# Nanobody design against an actinomycete very-short-patch-repair endonuclease

The target is a protein from Actinomycetes annotated as a very-short-patch-repair endonuclease, and the sequence used may be one domain of it. Its binding site combines helices with neighboring loops. All structures and binding effects here are computed, and none is measured.

Target sequence: MAKRRRDHEAGYVLDLIDSLLDEPSAREHRFDWLRGDPGKSGRTVRLPVDAYWPDRALVVEVYERQHDEAVAHFDKPDRLTVSGVHRGEQRRLYDERRRTLVPAHGLTLLIVRTSQLTVDARGRLVRDVESDTATLRTLVEGALAAPGRVHENTPT

Starting binder, a 122-residue nanobody (VHH): QVQLVESGGGVVQAGGSLRLSCAASGSTSNIYSMAWYRQAPGNVRRLVAAIFVANDFTNYEDSVRGRFTISRDNAENTVSLQMNSLKPEDTAIYYCNVKTAIGSLLYLRSSWGQGTQVTVSS

Predicted starting complex, target first:
Amino acid sequence: MAKRRRDHEAGYVLDLIDSLLDEPSAREHRFDWLRGDPGKSGRTVRLPVDAYWPDRALVVEVYERQHDEAVAHFDKPDRLTVSGVHRGEQRRLYDERRRTLVPAHGLTLLIVRTSQLTVDARGRLVRDVESDTATLRTLVEGALAAPGRVHENTPT
Amino acid sequence: QVQLVESGGGVVQAGGSLRLSCAASGSTSNIYSMAWYRQAPGNVRRLVAAIFVANDFTNYEDSVRGRFTISRDNAENTVSLQMNSLKPEDTAIYYCNVKTAIGSLLYLRSSWGQGTQVTVSS
Repeated sequence: MAKRRRDHEAGYVLDLIDSLLDEPSAREHRFDWLRGDPGKSGRTVRLPVDAYWPDRALVVEVYERQHDEAVAHFDKPDRLTVSGVHRGEQRRLYDERRRTLVPAHGLTLLIVRTSQLTVDARGRLVRDVESDTATLRTLVEGALAAPGRVHENTPT
Repeated sequence: QVQLVESGGGVVQAGGSLRLSCAASGSTSNIYSMAWYRQAPGNVRRLVAAIFVANDFTNYEDSVRGRFTISRDNAENTVSLQMNSLKPEDTAIYYCNVKTAIGSLLYLRSSWGQGTQVTVSS
């Protein structure tokens, strides 16, 4: 089954945030101003964000353990993307593009790492709804309290 | 529980200016944001500009950025929209919106004005 694990854990996190806000997000939303680098034809594609709540001016990106590992894995010298860099570097470039452009367009960006929630010894979500909701409440309230910024709390 | 009184709409020639104003009254102690939306005929209502009370951060629709300025007066709970370099495409009903927090920032209630017509003739 193709890459459903990332969507499964991110979906769980985003479903909890939808419940906290009592409104559904637009999933995999694509803004016209958020684009990847031009391909061979000179065309760009819109890059998605994981979830967008328009009435809150809020964007959430969920970073899973595999997200960080994939960046390290894709630094192979024989594979370049349309950006002229390896896939791991391209992901980092596009992540930084989101951090720059989302606030520049009047939105708040909250980055949630799954490691901030309840995880097992292998870093996979246990899905303890009560403890995960309490953590997400704190993160989302913090983001809403300081609009127009990038919020990426470091686990402690 | 927030009442909104809008003013300042009207008819103006392209390239002209208008200033919209909206005064909020009632239960105003927990205002999170103040905003202007607009709705042209046959279209959905869309955000034009917003200002967030916590830090006065502003958000603008791309088509108005650089031409419109949202501002607020904390003492009077008034939000204004200065609209410069108006184009026929700006023709719409403009609505004042105030979002108030209910207990926490997770729970917001919207209050809406009745709308004021802006017509930009070429």

Numbering is sequential along each chain and follows no antibody scheme. At the start, the binder's CDR2 lies against the target's Gly106, Pro147 and Gly148. CDR3 meets Arg56 and the helical stretch from Arg137 to Ala145, and Tyr32 of CDR1 reaches the target's Leu144. Every mutation is in the binder and is made in the working design, the best one so far.

Variant 1. Carrying F57L, the binder is predicted to bind better than the starting design. Leu57 in CDR2 covers the target's Gly106, Pro147 and Gly148, as phenylalanine did, and the binder's Asp62 now sits near the like-charged Asp32 of the target. These contacts do not explain the gain, though a smaller aliphatic group may fit more easily against glycine and proline. F57L enters the working design.

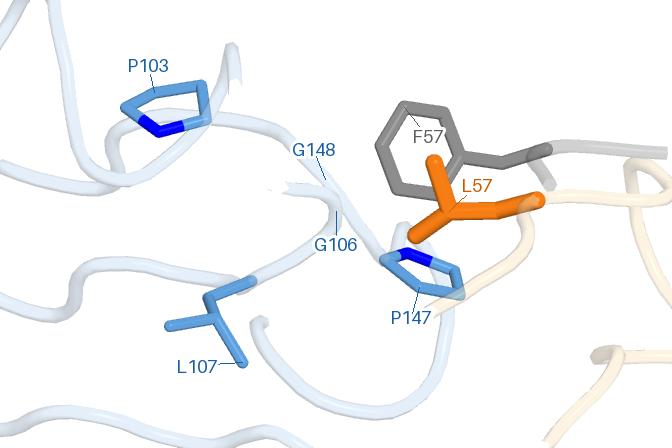
F57L beside the target's Gly106, Pro147 and Gly148, with the old side chain in gray, the new one in orange and target residues in blue. Here and below, any dashes link polar atoms that lie close in one sampled model; the description keeps to bonds found in a majority of the models.

Variant 2. Applied to the working design, N55R is about binding-neutral in the prediction. Arg55 in CDR2 keeps the asparagine's hydrogen bond to the target's Pro147 backbone, but loses its packing there and brings a positive charge near the target's Arg149. The binder's Leu47, Phe52 and Ala54 gain packing, while its Tyr32 loses a hydrogen bond to the target's Leu144. Gains and losses may cancel, and Asn55 stays.

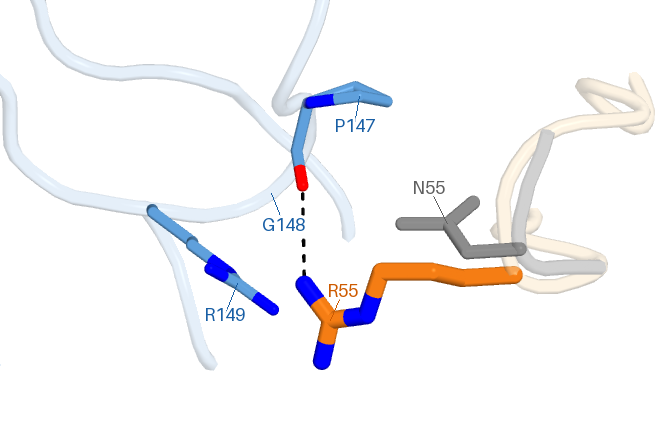
N55R with the target's Pro147, Gly148 and Arg149.

Variant 3. With Y32M, the modelled hold of the binder on the target loosens sharply. Tyr32 hydrogen-bonds to the backbone of the target's Leu144, whereas Met32 makes no steady contact. The binder's Leu57 also loses its packing against the target's Pro147. Methionine has neither the hydroxyl nor the rigid ring, which may together brace this side of the interface. Tyr32 is retained.

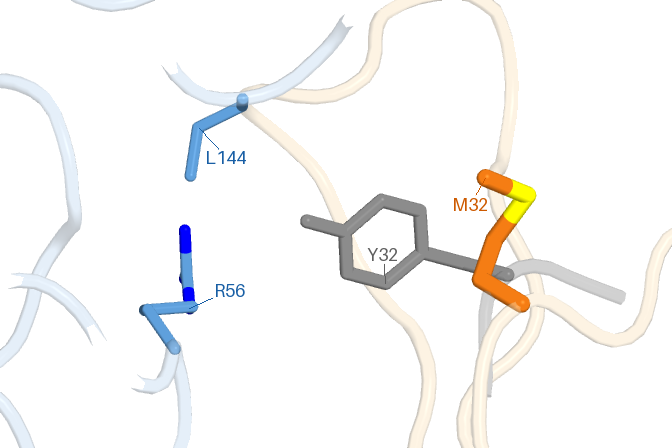
Y32M with the target's Arg56 and Leu144.

Variant 4. Two changes are made to CDR3: L105F and L106F. The predicted outcome for binding is a large decline. Both phenylalanines keep the leucines' backbone hydrogen bonds to the target's Arg56 and their packing along its helix, and Phe106 also reaches the target's Leu20 and Leu21. However, the binder's Tyr32 and Ser104 lose their hydrogen bonds to the target's Leu144 and Glu141. The larger rings may displace the binder slightly, though neither can be blamed alone. Both leucines stay.

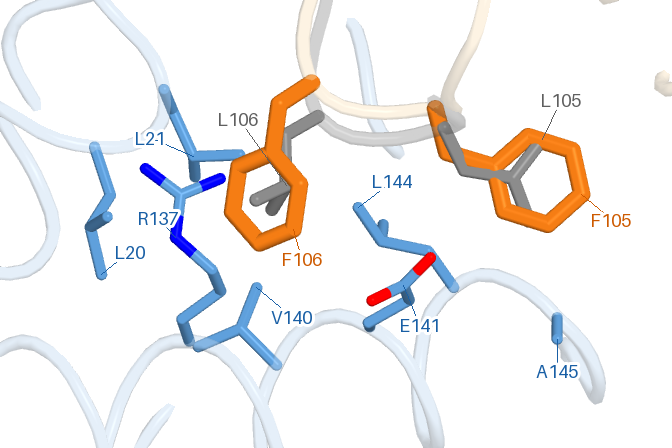
L105F and L106F among the target's Leu20, Leu21, Arg137, Val140, Glu141, Leu144 and Ala145.

Variant 5. In the Y107E variant, predicted recognition of the target is about equal to that of the working design. Tyr107 in CDR3 only grazes the target's Leu20, and Glu107 finds no lasting partner, even with the target's Arg137 in the vicinity. The hydrogen bond from the binder's Ser104 to the target's Glu141 disappears at no evident cost. The mutation is not kept.

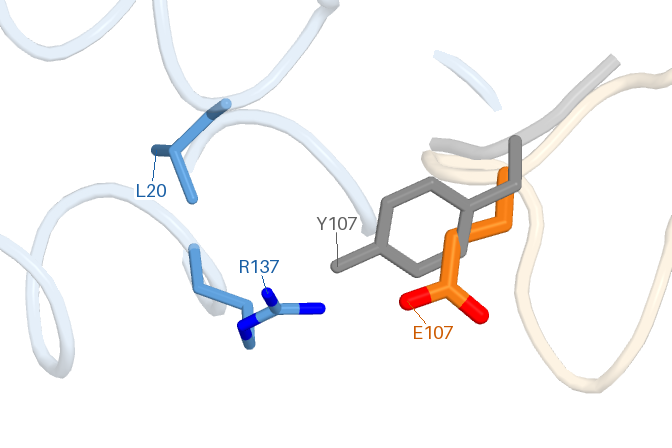
Y107E with the target's Leu20 and Arg137.

Variant 6. Carrying Y32R, the binder is predicted to be impaired in binding relative to the working design. Arginine can donate hydrogen bonds, yet it does not take over the tyrosine's bond to the target's Leu144 backbone or settle anywhere else. New packing between the binder's Asp62 and the target's Asp32 does not make up the difference. A long, flexible donor seems a poor substitute for a hydroxyl held on a ring, and Tyr32 stays.

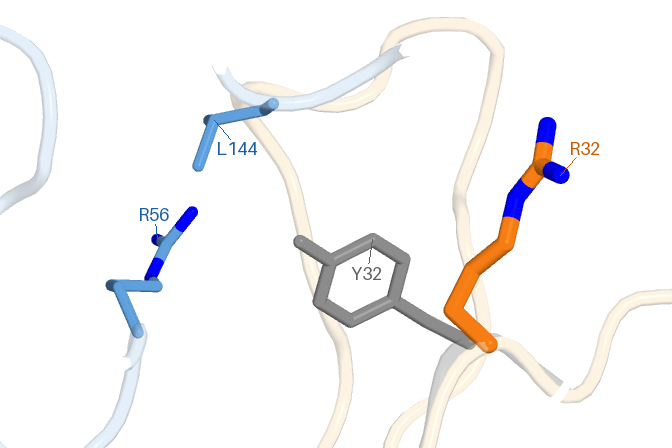
Y32R with the target's Arg56 and Leu144.

Variant 7. Applied to the working design, L57D is predicted to disfavor binding strongly. Leucine rests on the target's Gly106, Pro147 and Gly148, while aspartate only brushes the last two. The binder's Asn59 gains packing on the target's Leu107, but its Leu105 loses the backbone hydrogen bond to the target's Arg56. A carboxylate is costly to strip of water, and this glycine and proline patch probably offers little in return. The variant is dropped.

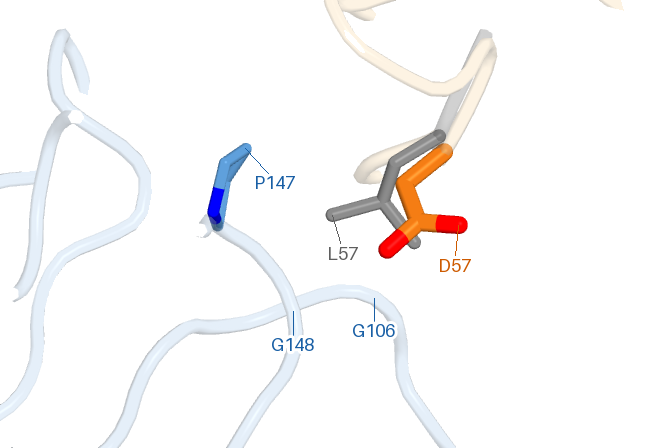
L57D with the target's Gly106, Pro147 and Gly148.

Variant 8. With N59Q, the computed hold on the target loosens. Asn59 in CDR2 packs against the target's Ala57, whereas glutamine makes only glancing contact with that residue and the target's His105, Gly106 and Leu107. The binder also loses Tyr37 packing on the target's Asp55 and the Leu105 backbone bond to the target's Arg56. Since the amide is unchanged, the extra length is the likely problem. Asn59 is retained.

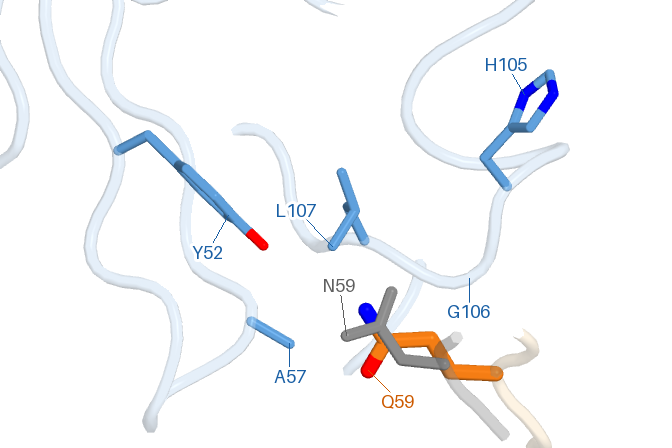
N59Q with the target's Tyr52, Ala57, His105, Gly106 and Leu107.

Variant 9. The binder receives K99N and S104G, both in CDR3. The expected outcome for binding is a decline. Lys99 lightly touches the target's Asp55, and Asn99 has no steady contact. Ser104 hydrogen-bonds to the target's Glu141, which Gly104 only skims. That bond is lost harmlessly in variant 5, so removing a positive charge near an aspartate or making the loop more flexible may matter more. The two effects cannot be separated, and neither mutation is kept.

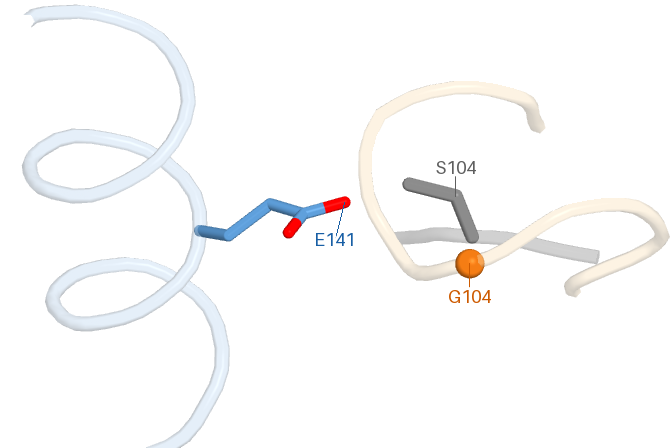
S104G with the target's Glu141.

Variant 10. In the Y32L variant, modelled recognition of the target is poorer than in the working design. Leucine cannot make the tyrosine's hydrogen bond to the target's Leu144 backbone, and it forms no stable contact in its place. As with methionine, hydrophobic character alone appears insufficient. Tyr32 stays.

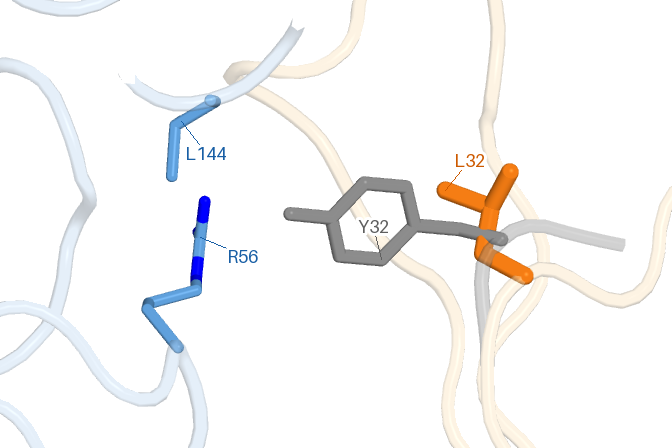
Y32L with the target's Arg56 and Leu144.

Variant 11. Carrying L106I and L108D, the binder is essentially unchanged in predicted binding. Ile106 preserves the backbone bond to the target's Arg56 and the packing on its Arg137, Val140 and Glu141. At binder position 108, aspartate trades leucine's packing on Arg56 for a salt bridge. The binder's Asn59 gains contact with the target's Leu107, while its Tyr32 loses the bond to Leu144. The salt bridge may do little more than repay the cost of desolvation and lost contacts. The pair is not adopted.

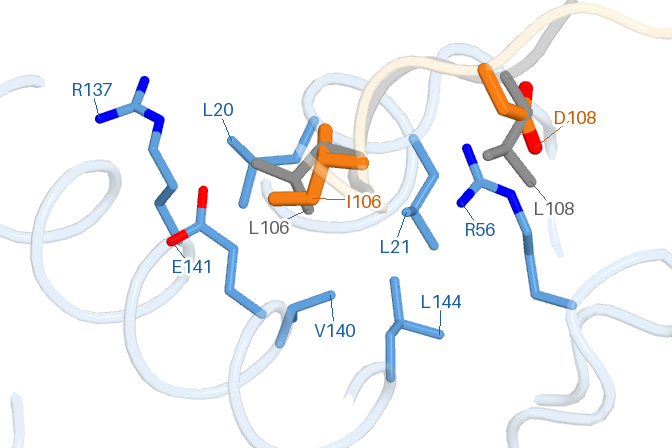
L106I and L108D with the target's Leu20, Leu21, Arg56, Arg137, Val140, Glu141 and Leu144.

Variant 12. Applied together to the working design, A54S and L57V are predicted to favor binding. Ser54 in CDR2 just reaches the target's Pro147, where alanine had no steady contact. Val57 packs only on the target's Gly106, giving up leucine's contacts with Pro147 and Gly148. Elsewhere, the binder's Asn59 packs on the target's Leu107, and its Tyr107 hydrogen-bonds to the target's Arg137. A more compact CDR2 may let the binder seat better, but neither mutation can be credited alone. Both enter the working design.

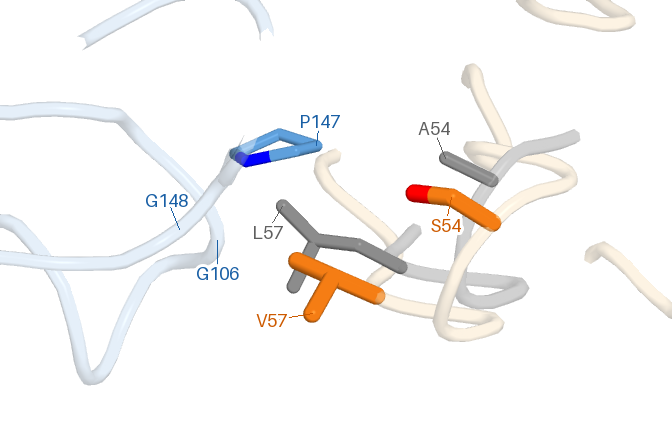
A54S and L57V with the target's Gly106, Pro147 and Gly148.

Variant 13. With F52Y and V57A, the predicted hold on the target loosens greatly. Phe52 in CDR2 packs on the target's Ala57 and Pro147, and tyrosine keeps only Pro147. The binder's new Ala57 loses valine's contact with the target's Gly106 and merely grazes Pro147 and Gly148. The binder's Tyr37 also lets go of the target's Asp55, and its Asn59 of the target's Leu107. The added hydroxyl may fit badly, alanine may be too small, or both. Neither is kept.

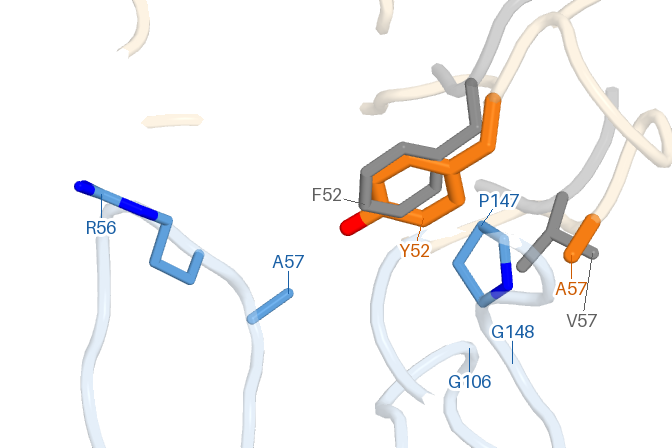
F52Y and V57A with the target's Arg56, Ala57, Gly106, Pro147 and Gly148.

Variant 14. The binder is changed by V53P in CDR2 and A101T in CDR3. The computed outcome for binding is no appreciable change. Neither position is in steady contact with the target before or after, which probably explains the tolerance. The binder's Val57 gains packing on the target's Gly148, and its Ser104 loses the bond to the target's Glu141. The working design stays as it is.

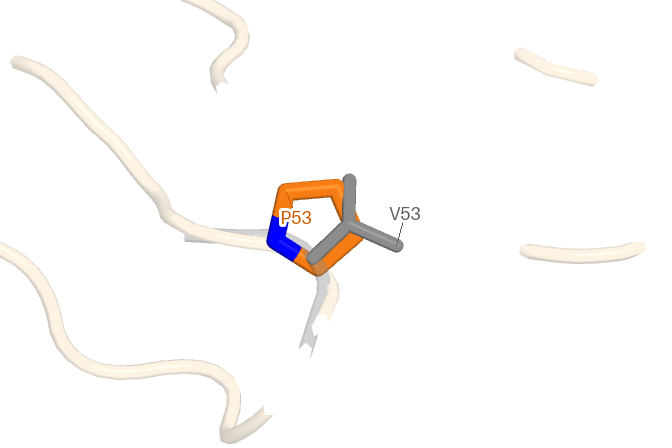
V53P, with no target residue close enough to be drawn.

Variant 15. In the L108I variant, predicted recognition of the target roughly matches that of the working design. Isoleucine packs against the target's Arg56 as leucine does, so this contact seems insensitive to where the side chain branches. Leu108 is retained.

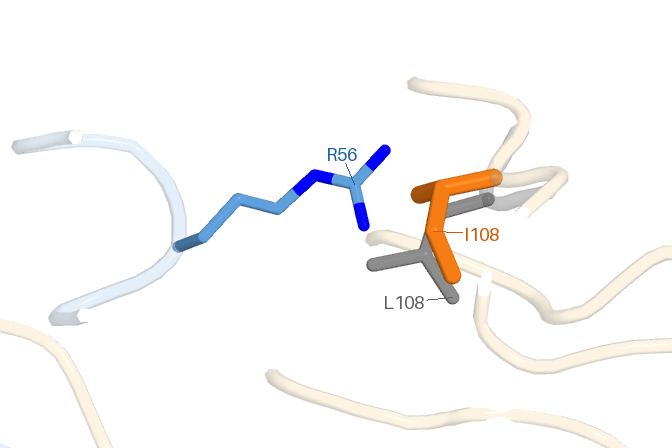
L108I with the target's Arg56.

Variant 16. Carrying Y32L, now alongside Ser54 and Val57, the binder is severely impaired in predicted binding. In this working design Tyr32 both hydrogen-bonds to the target's Leu144 and packs against it, and leucine does neither. Losing the packing as well may explain why the penalty exceeds that in variant 10. The mutation is discarded.

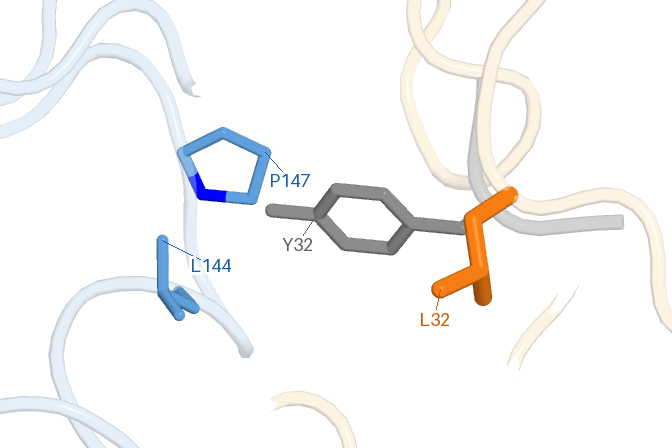
Y32L with the target's Leu144 and Pro147.

Variant 17. Applied to the working design, Y107V is predicted to be roughly binding-neutral. Valine gives up the tyrosine's hydrogen bond to the target's Arg137 and makes no steady contact, and the binder's Ser104 again loses its bond to the target's Glu141. Both bonds appear dispensable, perhaps because water readily replaces them. Tyr107 stays.

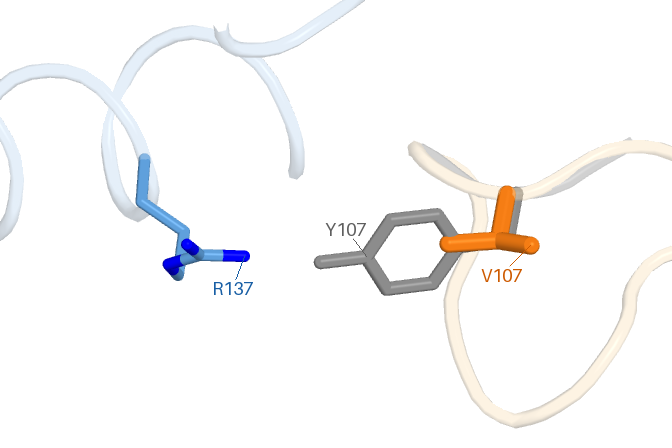
Y107V with the target's Arg137.

The best design overall is variant 12, which differs from the start by A54S and F57V. It is predicted to bind far better than the starting design, and its interface is modelled with confidence.

Final sequence: QVQLVESGGGVVQAGGSLRLSCAASGSTSNIYSMAWYRQAPGNVRRLVAAIFVSNDVTNYEDSVRGRFTISRDNAENTVSLQMNSLKPEDTAIYYCNVKTAIGSLLYLRSSWGQGTQVTVSS

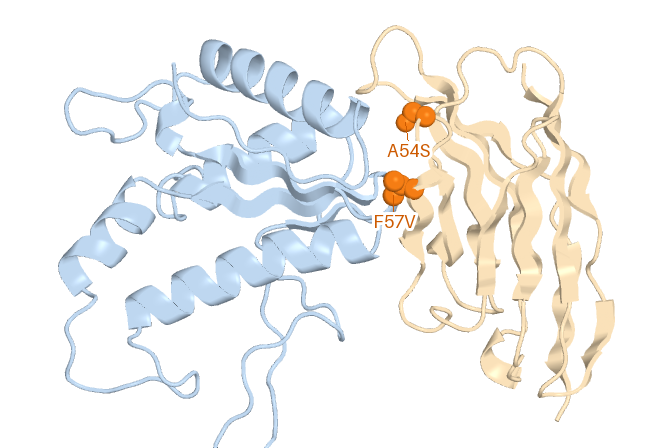
The whole final complex, with the target in pale blue, the binder in pale orange and the side chains that differ from the start as orange spheres.

On this target, the predictions most consistently favor tyrosine at binder position 32, against the target's Leu144. Methionine, arginine and leucine all fare worse. Its hydrogen bond lapses in two neutral variants, so the ring probably matters too.

Against the target's Gly106, Pro147 and Gly148, the predictions favor a medium-sized aliphatic residue at binder position 57: leucine, or valine paired with Ser54. Aspartate there is best avoided, as is alanine combined with Tyr52. The favored CDR2 keeps Phe52 on the target's Pro147 and the short amide of Asn59 rather than glutamine.

In CDR3, binder positions 105 and 106 carry backbone hydrogen bonds to the target's Arg56 and pack along its helix. The predictions favor aliphatic side chains here over a pair of phenylalanines, and favor keeping the binder's Lys99 and Ser104 over replacing them with asparagine and glycine. Binder positions 53, 55, 101, 107 and 108 tolerate the substitutions tried. Overall, the predictions favor a close, uncrowded fit, and an extra salt bridge or a wider reach is no assurance of a gain.